The target was a TlpA disulfide reductase family protein from Brachymonas denitrificans.

Target sequence: MTSPRKNPAAAPTRRGWLGWAAAAAGLGAAGLAAWRFGAGPSVPQPPADWWSQRLAPPQGDGTVALSTFRGKPLVLNFWATWCPPCIRELPLLDAFYQQHRQNGLQMLGIAVDQPEAVTRFLRQRPLDFPVLLAGDAGMGLALPLGNNRNALPFSVLFNADGEALEHRLGEIDQNTLARWAGMVQLAKS

Starting nanobody, numbered sequentially along its chain: QVQLQESGGGLVQAGGSLRLSCAASGRIGRIYLMGWYRQAPGKERELVATINSDGNTYYADSVRGRFTIARDNAKNTVYLQMNSLNPEDTAVYYCNAYIMDTPENEVLAYWGQGTQVTVSS

Modelled complex:
């Protein structure tokens, strides 16, 4: 399931495009198929080895492979404790996670921050969704997902197959999350 | 519209000191994190030190104890005091800053042009 593309503005009258109908049938069949099935990319897809990356949780030993979060719809959120718009959206993200986790939603926070700062923050303001640490250099994980401005916050919606469906640079809002729930059919029941 | 200007680089003997400065100017929202990266010839850019708006600092292991980062919020300026320099510190040093962009829904990274530091043995 991927998304949209071209259509040049046609002449405003329906009558003026009779030749368009015939040409559009030929070009339109291939073009409409591509458009309707999203043959053109709407958001960057992670490279093949992106899911094999491993990140540490704020507490405990060892690392967690990002591939652990495939198989279900995923909202991925890059954030930092020093980033106020990141902090402002956390309650909204946490509420969204709680609303949809029993319908299969996964959520993962990737902190672009130092472990001690994240651990201290989470002790004071716990989140129900897991957080993993990418360190200050962790914006490199966001770049292949379309964050070419190194912006925070940055959120990505993945379907169960690990395909990126949409991303959001900057603070996310309720309307975007509601749309994302619909795109992966979380709004049932 | 936002510009970061580094200064203070140059040539210094091993064991010596330099102080780098980086001033942010232009249409500036609030600065949440400032820092220094460096890039030696043939190597990738690496983090050296950061300081957030609360004054919390981080240092790469290779510079901890020798380098000190500090900031002056009134001047939107960050400093890197580099002591006990050795030839392996030779690099172009880049300032960066994470600044609230307009509209106030994201924080963006801005980078300076870089300043050369050369440590002779």
């Amino acid at each position: 399931m991927t998304s949209p593309r071209k259509n040049p503005a046609a002449a405003p009258t329906r009558r003026g495009w009779l030749g368009w109908a015939a040409a559009a049938a030929g070009l339109g069949a291939a073009g409409l198929a591509a458009w309707r099935f999203g043959a053109g990319p709407s958001v960057p897809q992670p490279p093949a080895d992106w899911w094999s990356q491993r990140l540490a949780p704020p507490q405990g030993d060892g690392t967690v492979a990002l591939s652990t979060f495939r198989g279900k719809p995923l909202v991925l959120n890059f954030w930092a404790t020093w980033c106020p718009p990141c902090i402002r959206e956390l309650p909204l993200l946490d509420a969204f996670y709680q609303q949809h986790r029993q319908n299969g939603l996964q959520m993962l926070g990737i902190a672009v921050d130092q472990p001690e700062a994240v651990t201290r923050f989470l002790r004071q303001r716990p989140l129900d969704f897991p957080v993993l640490l990418a360190g200050d250099a962790g914006m490199g994980l966001a770049l292949p997902l379309g964050n070419n401005r190194n912006a925070l916050p940055f959120s990505v919606l993945f379907n169960a197959d690990g395909e990126a469906l949409e991303h959001r640079l900057g603070e996310i809002d309720q309307n975007t999350l509601a749309r994302w729930a619909g795109m992966v059919q979380l709004a049932k029941s | 519209q936002v510009q970061l200007q580094e200064s203070g680089g140059g040539l210094v003997q091993a064991g010596g000191s330099l102080r780098l400065s980086c001033a942010a100017s232009g249409r500036i929202g609030r600065i949440y994190l400032m820092g220094w990266y460096r890039q030696a010839p043939g190597k990738e850019r690496e983090l050296v030190a950061t300081i957030n708006s609360d004054g919390n600092t981080y240092y790469a292991d290779s510079v901890r104890g020798r380098f000190t980062i500090a900031r002056d919020n009134a001047k939107n300026t960050v400093y890197l005091q580099m002591n006990s320099l050795n030839p392996e510190d030779t690099a172009v040093y880049y300032c960066n800053a994470y600044i609230m962009d307009t509209p106030e829904n994201e924080v963006l990274a801005y980078w300076g042009q870089g300043t050369q530091v050369t440590v002779s043995s």

All structures and binding effects described here were predicted by computation, and none was measured.

## Design 1: positions 98 and 100

Two swaps were made in the binder's CDR3, p.Tyr98Ile and p.Met100Trp. Tyr98 had rested against the target's Trp82, and Met100 against its Pro85. The design was a poorer predicted binder than the start and could not be placed reliably on the target. Lost aromatic packing or crowding by tryptophan could have been responsible.

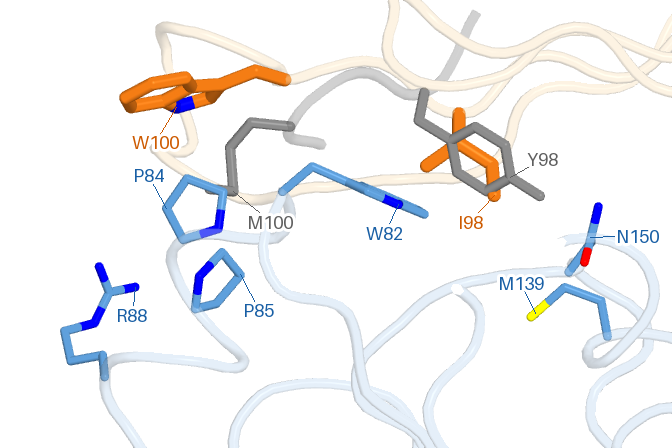
The swaps p.Tyr98Ile and p.Met100Trp near Trp82 and Pro85, with old side chains gray, new ones orange and target residues blue. Only one of the repeated predictions is pictured each time, with dashes for its possible hydrogen bonds; some don't hold up in repeat predictions, and the text doesn't count them.

## Design 2: position 107

In CDR3, p.Val107Ala shortened a side chain that lay against the target's Cys83 and Pro85, while its backbone hydrogen-bonded to that of the target's Leu152. Predicted affinity decreased, and no dependable pose emerged. Alanine can make the same backbone bond, so the loss of valine's nonpolar packing was the likelier cause.

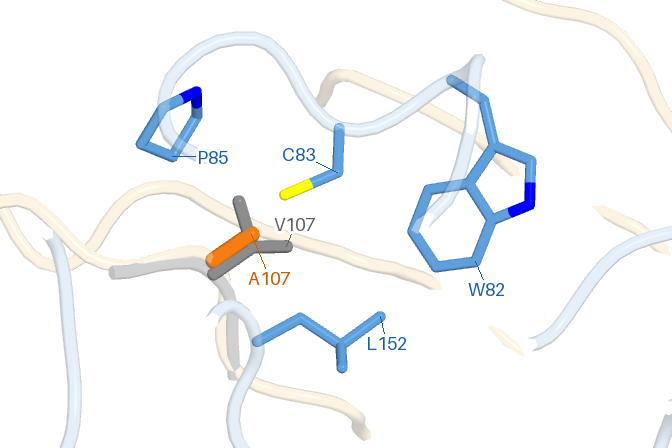
Position 107 with p.Val107Ala, beside the target's Cys83, Pro85 and Leu152.

## Design 3: position 58

The CDR2 swap p.Tyr58Ile replaced a ring that leaned on the target's Gln114. This design came out behind the start in the prediction, with its placement uncertain. A branched, wholly nonpolar side chain may have been a poor partner for the polar glutamine.

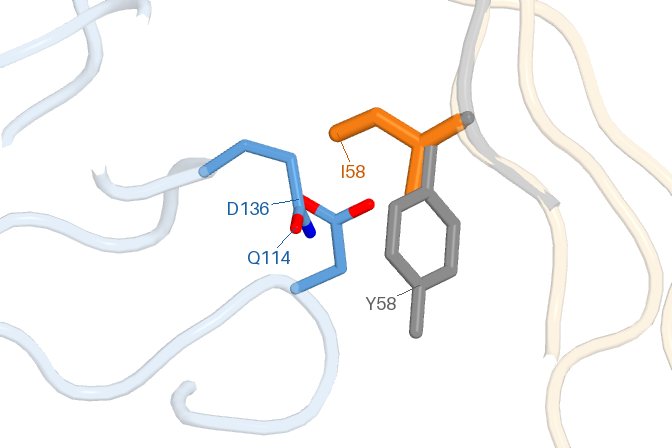
The p.Tyr58Ile variant laid onto the earlier pose, with the target's Gln114 and Asp136.

## Design 4: positions 33 and 105

This design combined p.Leu33Lys in CDR1 with p.Asn105Asp in CDR3. Leu33 had touched the target's Trp82, and Asn105 had shared a backbone hydrogen bond with its Glu171. Predicted affinity increased greatly, and the design became the running best.

Lys33 kept the Trp82 contact and added a salt bridge to the target's Asp136, while Asp105 kept the backbone bond. Lysine can serve an aromatic neighbor with its hydrocarbon stem and an acid with its charged tip. That offered a plausible explanation, although neither swap was tested alone.

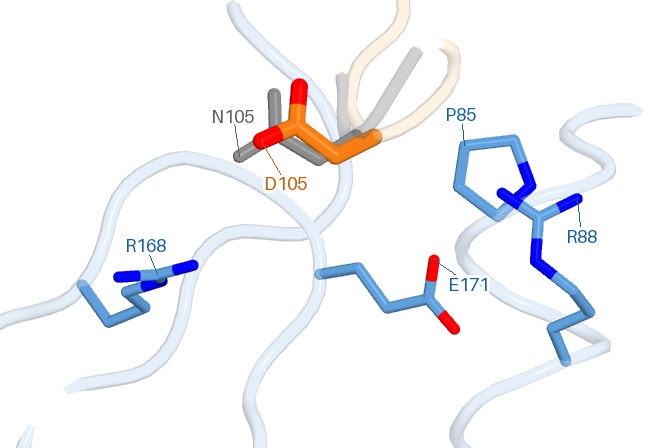
The p.Asn105Asp site, with the target's Arg88, Arg168 and Glu171.

## Design 5: position 98

With p.Tyr98Val, the CDR3 ring lying on the target's Trp82 gave way to a small branched side chain. The result was a much poorer predicted binder than the running best, and its pose was unresolved. Valine probably could not replace the broad surface that tyrosine offered the tryptophan.

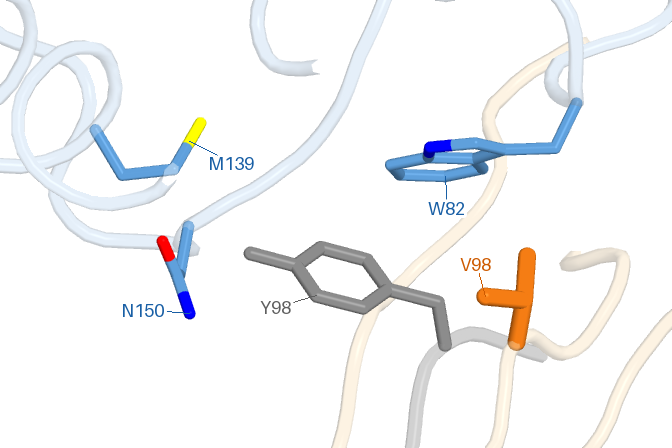
The swap p.Tyr98Val beside the target's Trp82 and Met139.

## Design 6: position 105

The swap p.Asp105Lys reversed the charge of a CDR3 residue whose backbone bonded to the target's Glu171. Predicted affinity was essentially unchanged, and Asp105 stayed. The backbone bond survived, the lysine came near the like-charged target residue Arg168, and the binder's Thr57 gained a hydrogen bond through its backbone to the target's Gln114. The backbone apparently mattered more here than the charge.

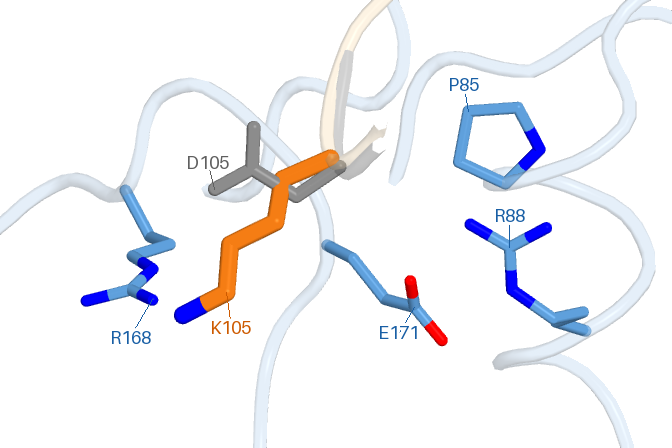
Position 105 with p.Asp105Lys, near the target's Arg168 and Glu171.

## Design 7: position 50

In CDR2, p.Thr50Tyr enlarged a residue that hydrogen-bonded to the target's Asp136. The design came out far behind in the prediction and had no credible pose. Tyrosine also carries a hydroxyl, but holds it much farther from the backbone, so it may have overshot the aspartate and crowded the interface.

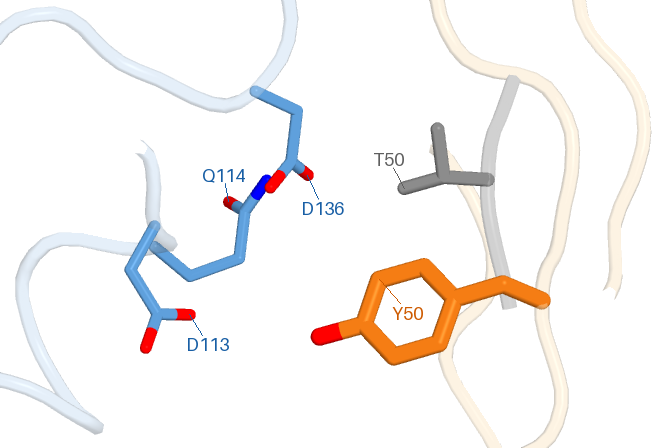
The swap p.Thr50Tyr, with the target's Asp113, Gln114 and Asp136.

## Design 8: positions 98 and 106

The CDR3 swaps p.Tyr98Arg and p.Glu106Trp replaced, respectively, the ring on the target's Trp82 and an acid paired with its Arg149. Predicted affinity decreased sharply, and the binder could not be positioned with confidence. The missing ring, the missing salt bridge or tryptophan's bulk might each have contributed.

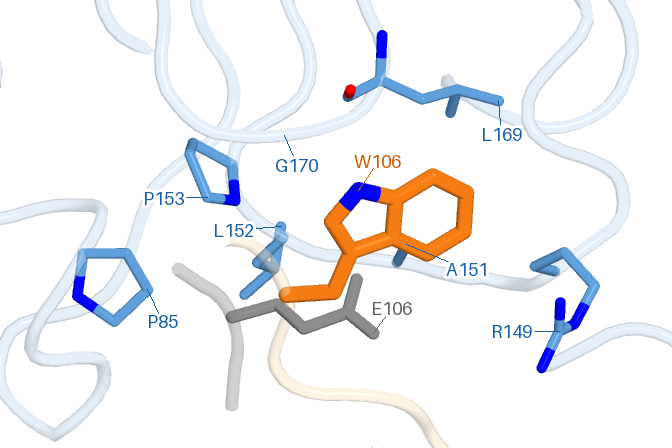
The p.Glu106Trp site among the target's Arg149, Ala151 and Leu169.

## Design 9: position 108

The swap p.Leu108Ile rearranged a CDR3 side chain that sat against the target's Arg149 and Ala151. This was a better predicted binder and became the running best. Ile108 only grazed those two residues and the target's Asn150, so the contacts did not explain the gain.

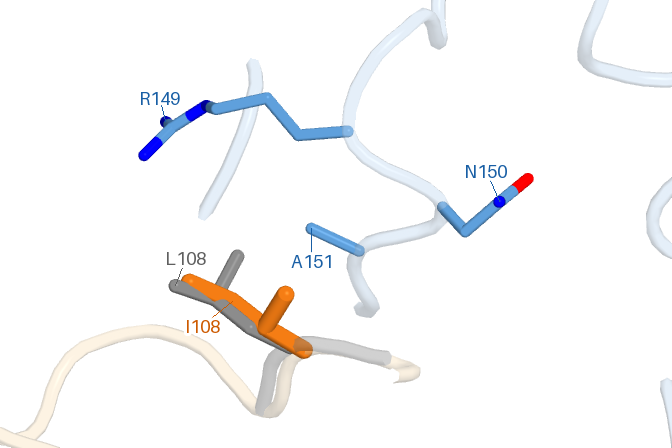
The swap p.Leu108Ile alongside the target's Arg149, Asn150 and Ala151.

## Design 10: position 58

In p.Tyr58Arg, a long, positive side chain replaced the CDR2 ring resting on the target's Gln114. The design came out behind the running best in the prediction. Arg58 merely brushed the target's Gln114 and Ala117, which suggested that it gave up close packing without finding a polar partner in return.

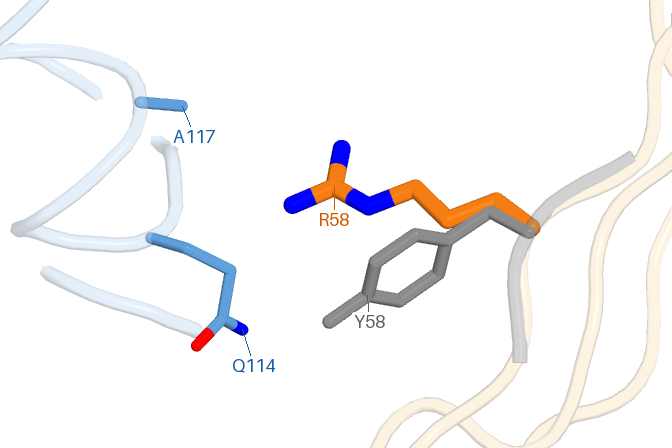
The swap p.Tyr58Arg near the target's Gln114 and Ala117, with the old binder laid onto the new pose.

## Design 11: position 109

The CDR3 swap p.Ala109Leu extended a residue that touched the target's Asn150 and hydrogen-bonded to it backbone to backbone. Predicted affinity increased, making this the running best.

Leu109 kept the bond and reached Met139, on a target helix. The binder's Tyr98 now met Met139 too, and its Tyr32 gained contact with the target's Trp82. Leucine probably completed a hydrophobic cluster that alanine had been too short to join.

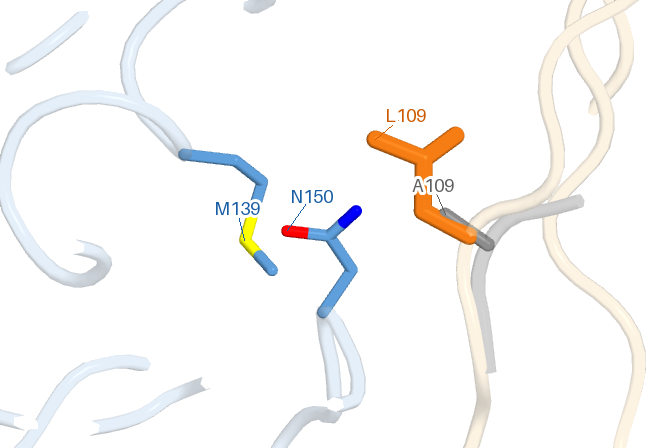
Position 109 with p.Ala109Leu, beside the target's Met139 and Asn150.

## Design 12: positions 108 and 109

Adjacent CDR3 residues changed through p.Ile108Val and p.Leu109Ile. Ile108 had skimmed target residues 149 to 151, while Leu109 had contacted the target's Met139 and the backbone of its Asn150. The pair made a far poorer predicted binder.

Both new residues kept those contacts, and Ile109 added a hydrogen bond to Asn150. However, the binder's Tyr32, Tyr37 and Tyr98 lost their respective contacts with the target's Trp82, Asp136 and Met139. Small shape changes may have disturbed the wider fit, though neither swap could be singled out.

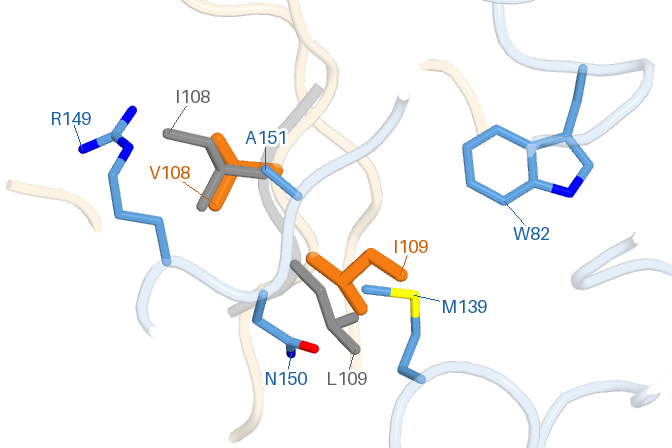
The swaps p.Ile108Val and p.Leu109Ile, with the target's Met139, Arg149 and Asn150.

## Design 13: position 105

The swap p.Asp105Tyr put an aromatic ring on the CDR3 residue bonded through its backbone to the target's Glu171. The design came out about level in the prediction, and Asp105 was retained. The bond persisted, as it had with lysine, again suggesting that the side chain contributed little.

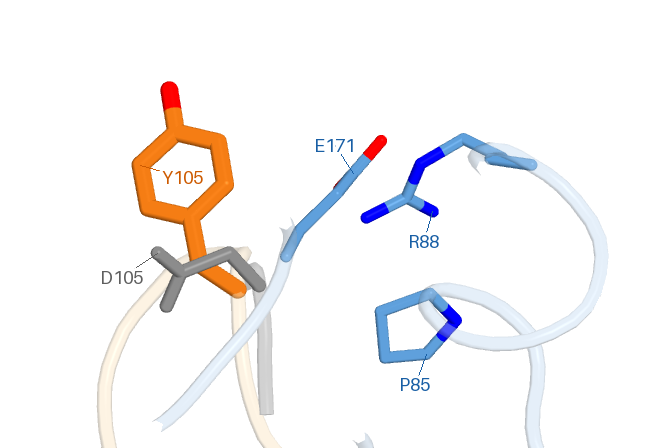
The swap p.Asp105Tyr near the target's Arg88 and Glu171, with the old binder laid onto the new pose.

## Design 14: position 108

With p.Ile108Asp, an acid replaced the CDR3 residue in light contact with the target's Arg149, Asn150 and Ala151. Predicted affinity decreased.

Asp108 formed a salt bridge with Arg149, but the pose shifted. The binder's Tyr37 lost its hydrogen bond to the backbone of the target's Asp136, Tyr98 left the target's Met139, and Glu106 left its Ala151. The new charge pair apparently did not repay those losses.

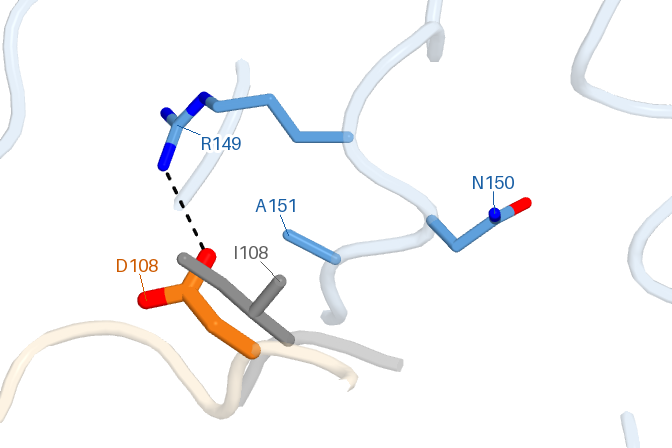
The swap p.Ile108Asp beside the target's Arg149, Asn150 and Ala151.

## Design 15: positions 98 and 107

This design carried p.Tyr98Leu and p.Val107Ile in CDR3. Tyr98 had lain against the target's Trp82 and Met139, and Val107 against its Cys83 and Pro85, with a backbone bond to its Leu152. The design came out far behind in the prediction, without a trustworthy pose. Both positions stayed hydrophobic, so shape was the likely problem, whether the lost ring, the extra methyl or both.

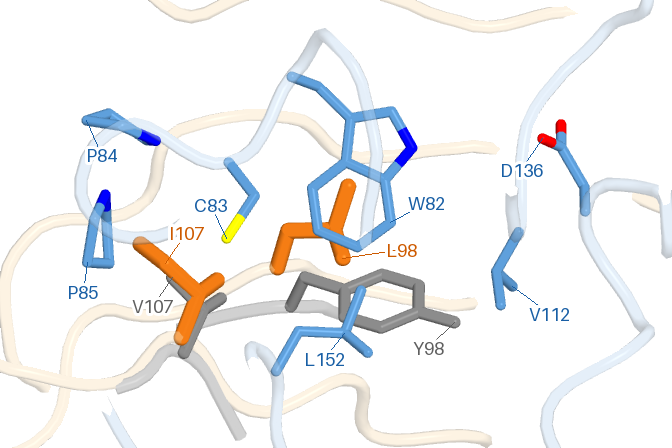
The swaps p.Tyr98Leu and p.Val107Ile around the target's Trp82, Cys83 and Leu152.

## Design 16: positions 58 and 106

Here p.Tyr58Asn in CDR2 accompanied p.Glu106Met in CDR3. Tyr58 had touched the target's Gln114, and Glu106 had touched its Ala151 and formed a salt bridge with its Arg149. The design was a better predicted binder and became the running best.

Asn58 kept the Gln114 contact and hydrogen-bonded to the target's Asp136. Met106 settled against the target's Ala151, Leu169 and Gly170. Arg149 now paired with the binder's Asp101 and contacted its Ile108, while the binder's Val107 traded packing on the target's Pro85 for Leu152. A short amide plausibly suited the polar site and a flexible hydrophobe the nonpolar patch, but their shares of the gain were unknown.

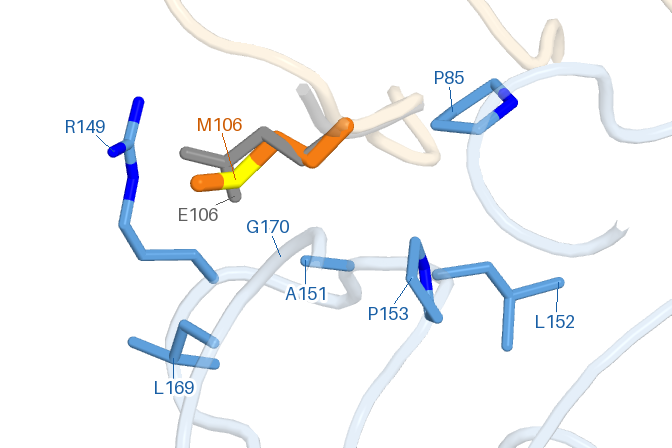
The p.Glu106Met site, with the target's Ala151, Leu169 and Gly170.

## Design 17: position 98

The swap p.Tyr98Phe removed the hydroxyl from the CDR3 ring touching the target's Trp82 and Met139. Predicted affinity held roughly steady, and Tyr98 stayed. Phenylalanine preserved both contacts. Since every design with a nonaromatic residue here had fallen behind, the ring appeared to be the important part.

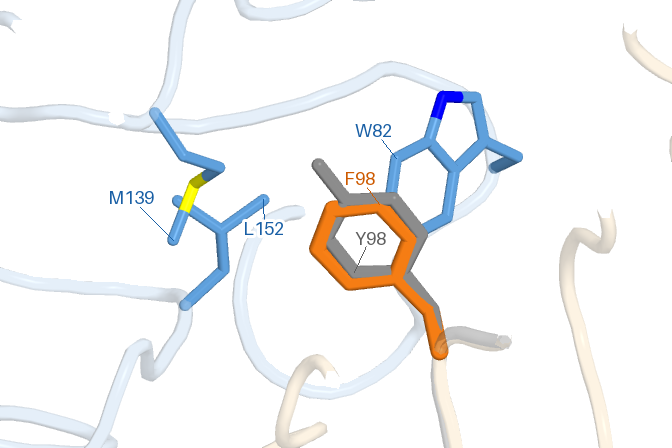
The swap p.Tyr98Phe beside the target's Trp82 and Met139, with the old binder laid onto the new pose.

## Design 18: positions 108 and 109

The swaps p.Ile108Asn and p.Leu109His made two CDR3 residues polar. Ile108 had contacted the target's Arg149, and Leu109 its Met139 and Asn150, including the backbone bond. Predicted affinity decreased.

Asn108 hydrogen-bonded to Arg149, while His109 touched Asn150 but lost the bond and Met139. The binder's Val107 regained the target's Pro85, but its Leu47, Tyr98 and Asp101 lost the target's Asp136, Met139 and Arg149, respectively. Together, the swaps probably loosened the hydrophobic cluster.

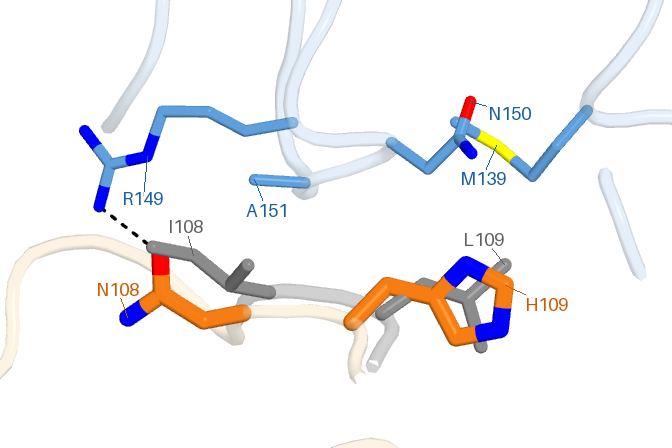
The swaps p.Ile108Asn and p.Leu109His near the target's Met139, Arg149 and Asn150.

## What the predictions favored

Design 16 was the overall best, a far better predicted binder than the start, with a confidently modelled interface. It carried p.Leu33Lys, p.Tyr58Asn, p.Asn105Asp, p.Glu106Met, p.Leu108Ile and p.Ala109Leu.

Final sequence: QVQLQESGGGLVQAGGSLRLSCAASGRIGRIYKMGWYRQAPGKERELVATINSDGNTNYADSVRGRFTIARDNAKNTVYLQMNSLNPEDTAVYYCNAYIMDTPEDMVILYWGQGTQVTVSS

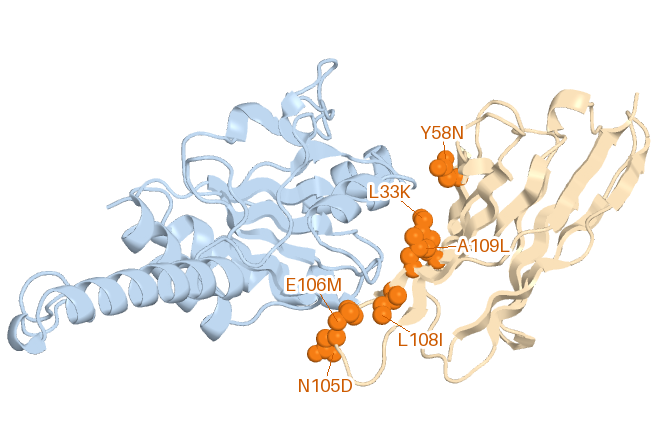
The final complex, with the target pale blue, the binder pale orange and side chains differing from the start as orange spheres.

Around the target's Trp82, Cys83 and Met139, the predictions favored closely fitted hydrophobic packing, with an aromatic ring at binder position 98, valine at 107 and leucine at 109. Around the target's Asp136 they favored polar partners, namely the binder's Lys33, Thr50 and Asn58. Methionine at binder position 106 suited the target's patch at Ala151 and Leu169, although it, Lys33 and Asn58 each arrived in a paired swap. Isoleucine was preferred at binder position 108, while 105 tolerated acidic, basic and aromatic side chains. Backbone bonds from binder positions 105, 107 and 109 held CDR3 to the target's Glu171, Leu152 and Asn150.

The predictions disfavored removing the binder's ring at 98, shrinking 107, placing tyrosine at 50, and putting isoleucine or arginine at 58. They also disfavored adding polar contacts to the target's Arg149 when these came at the expense of packing around its Met139.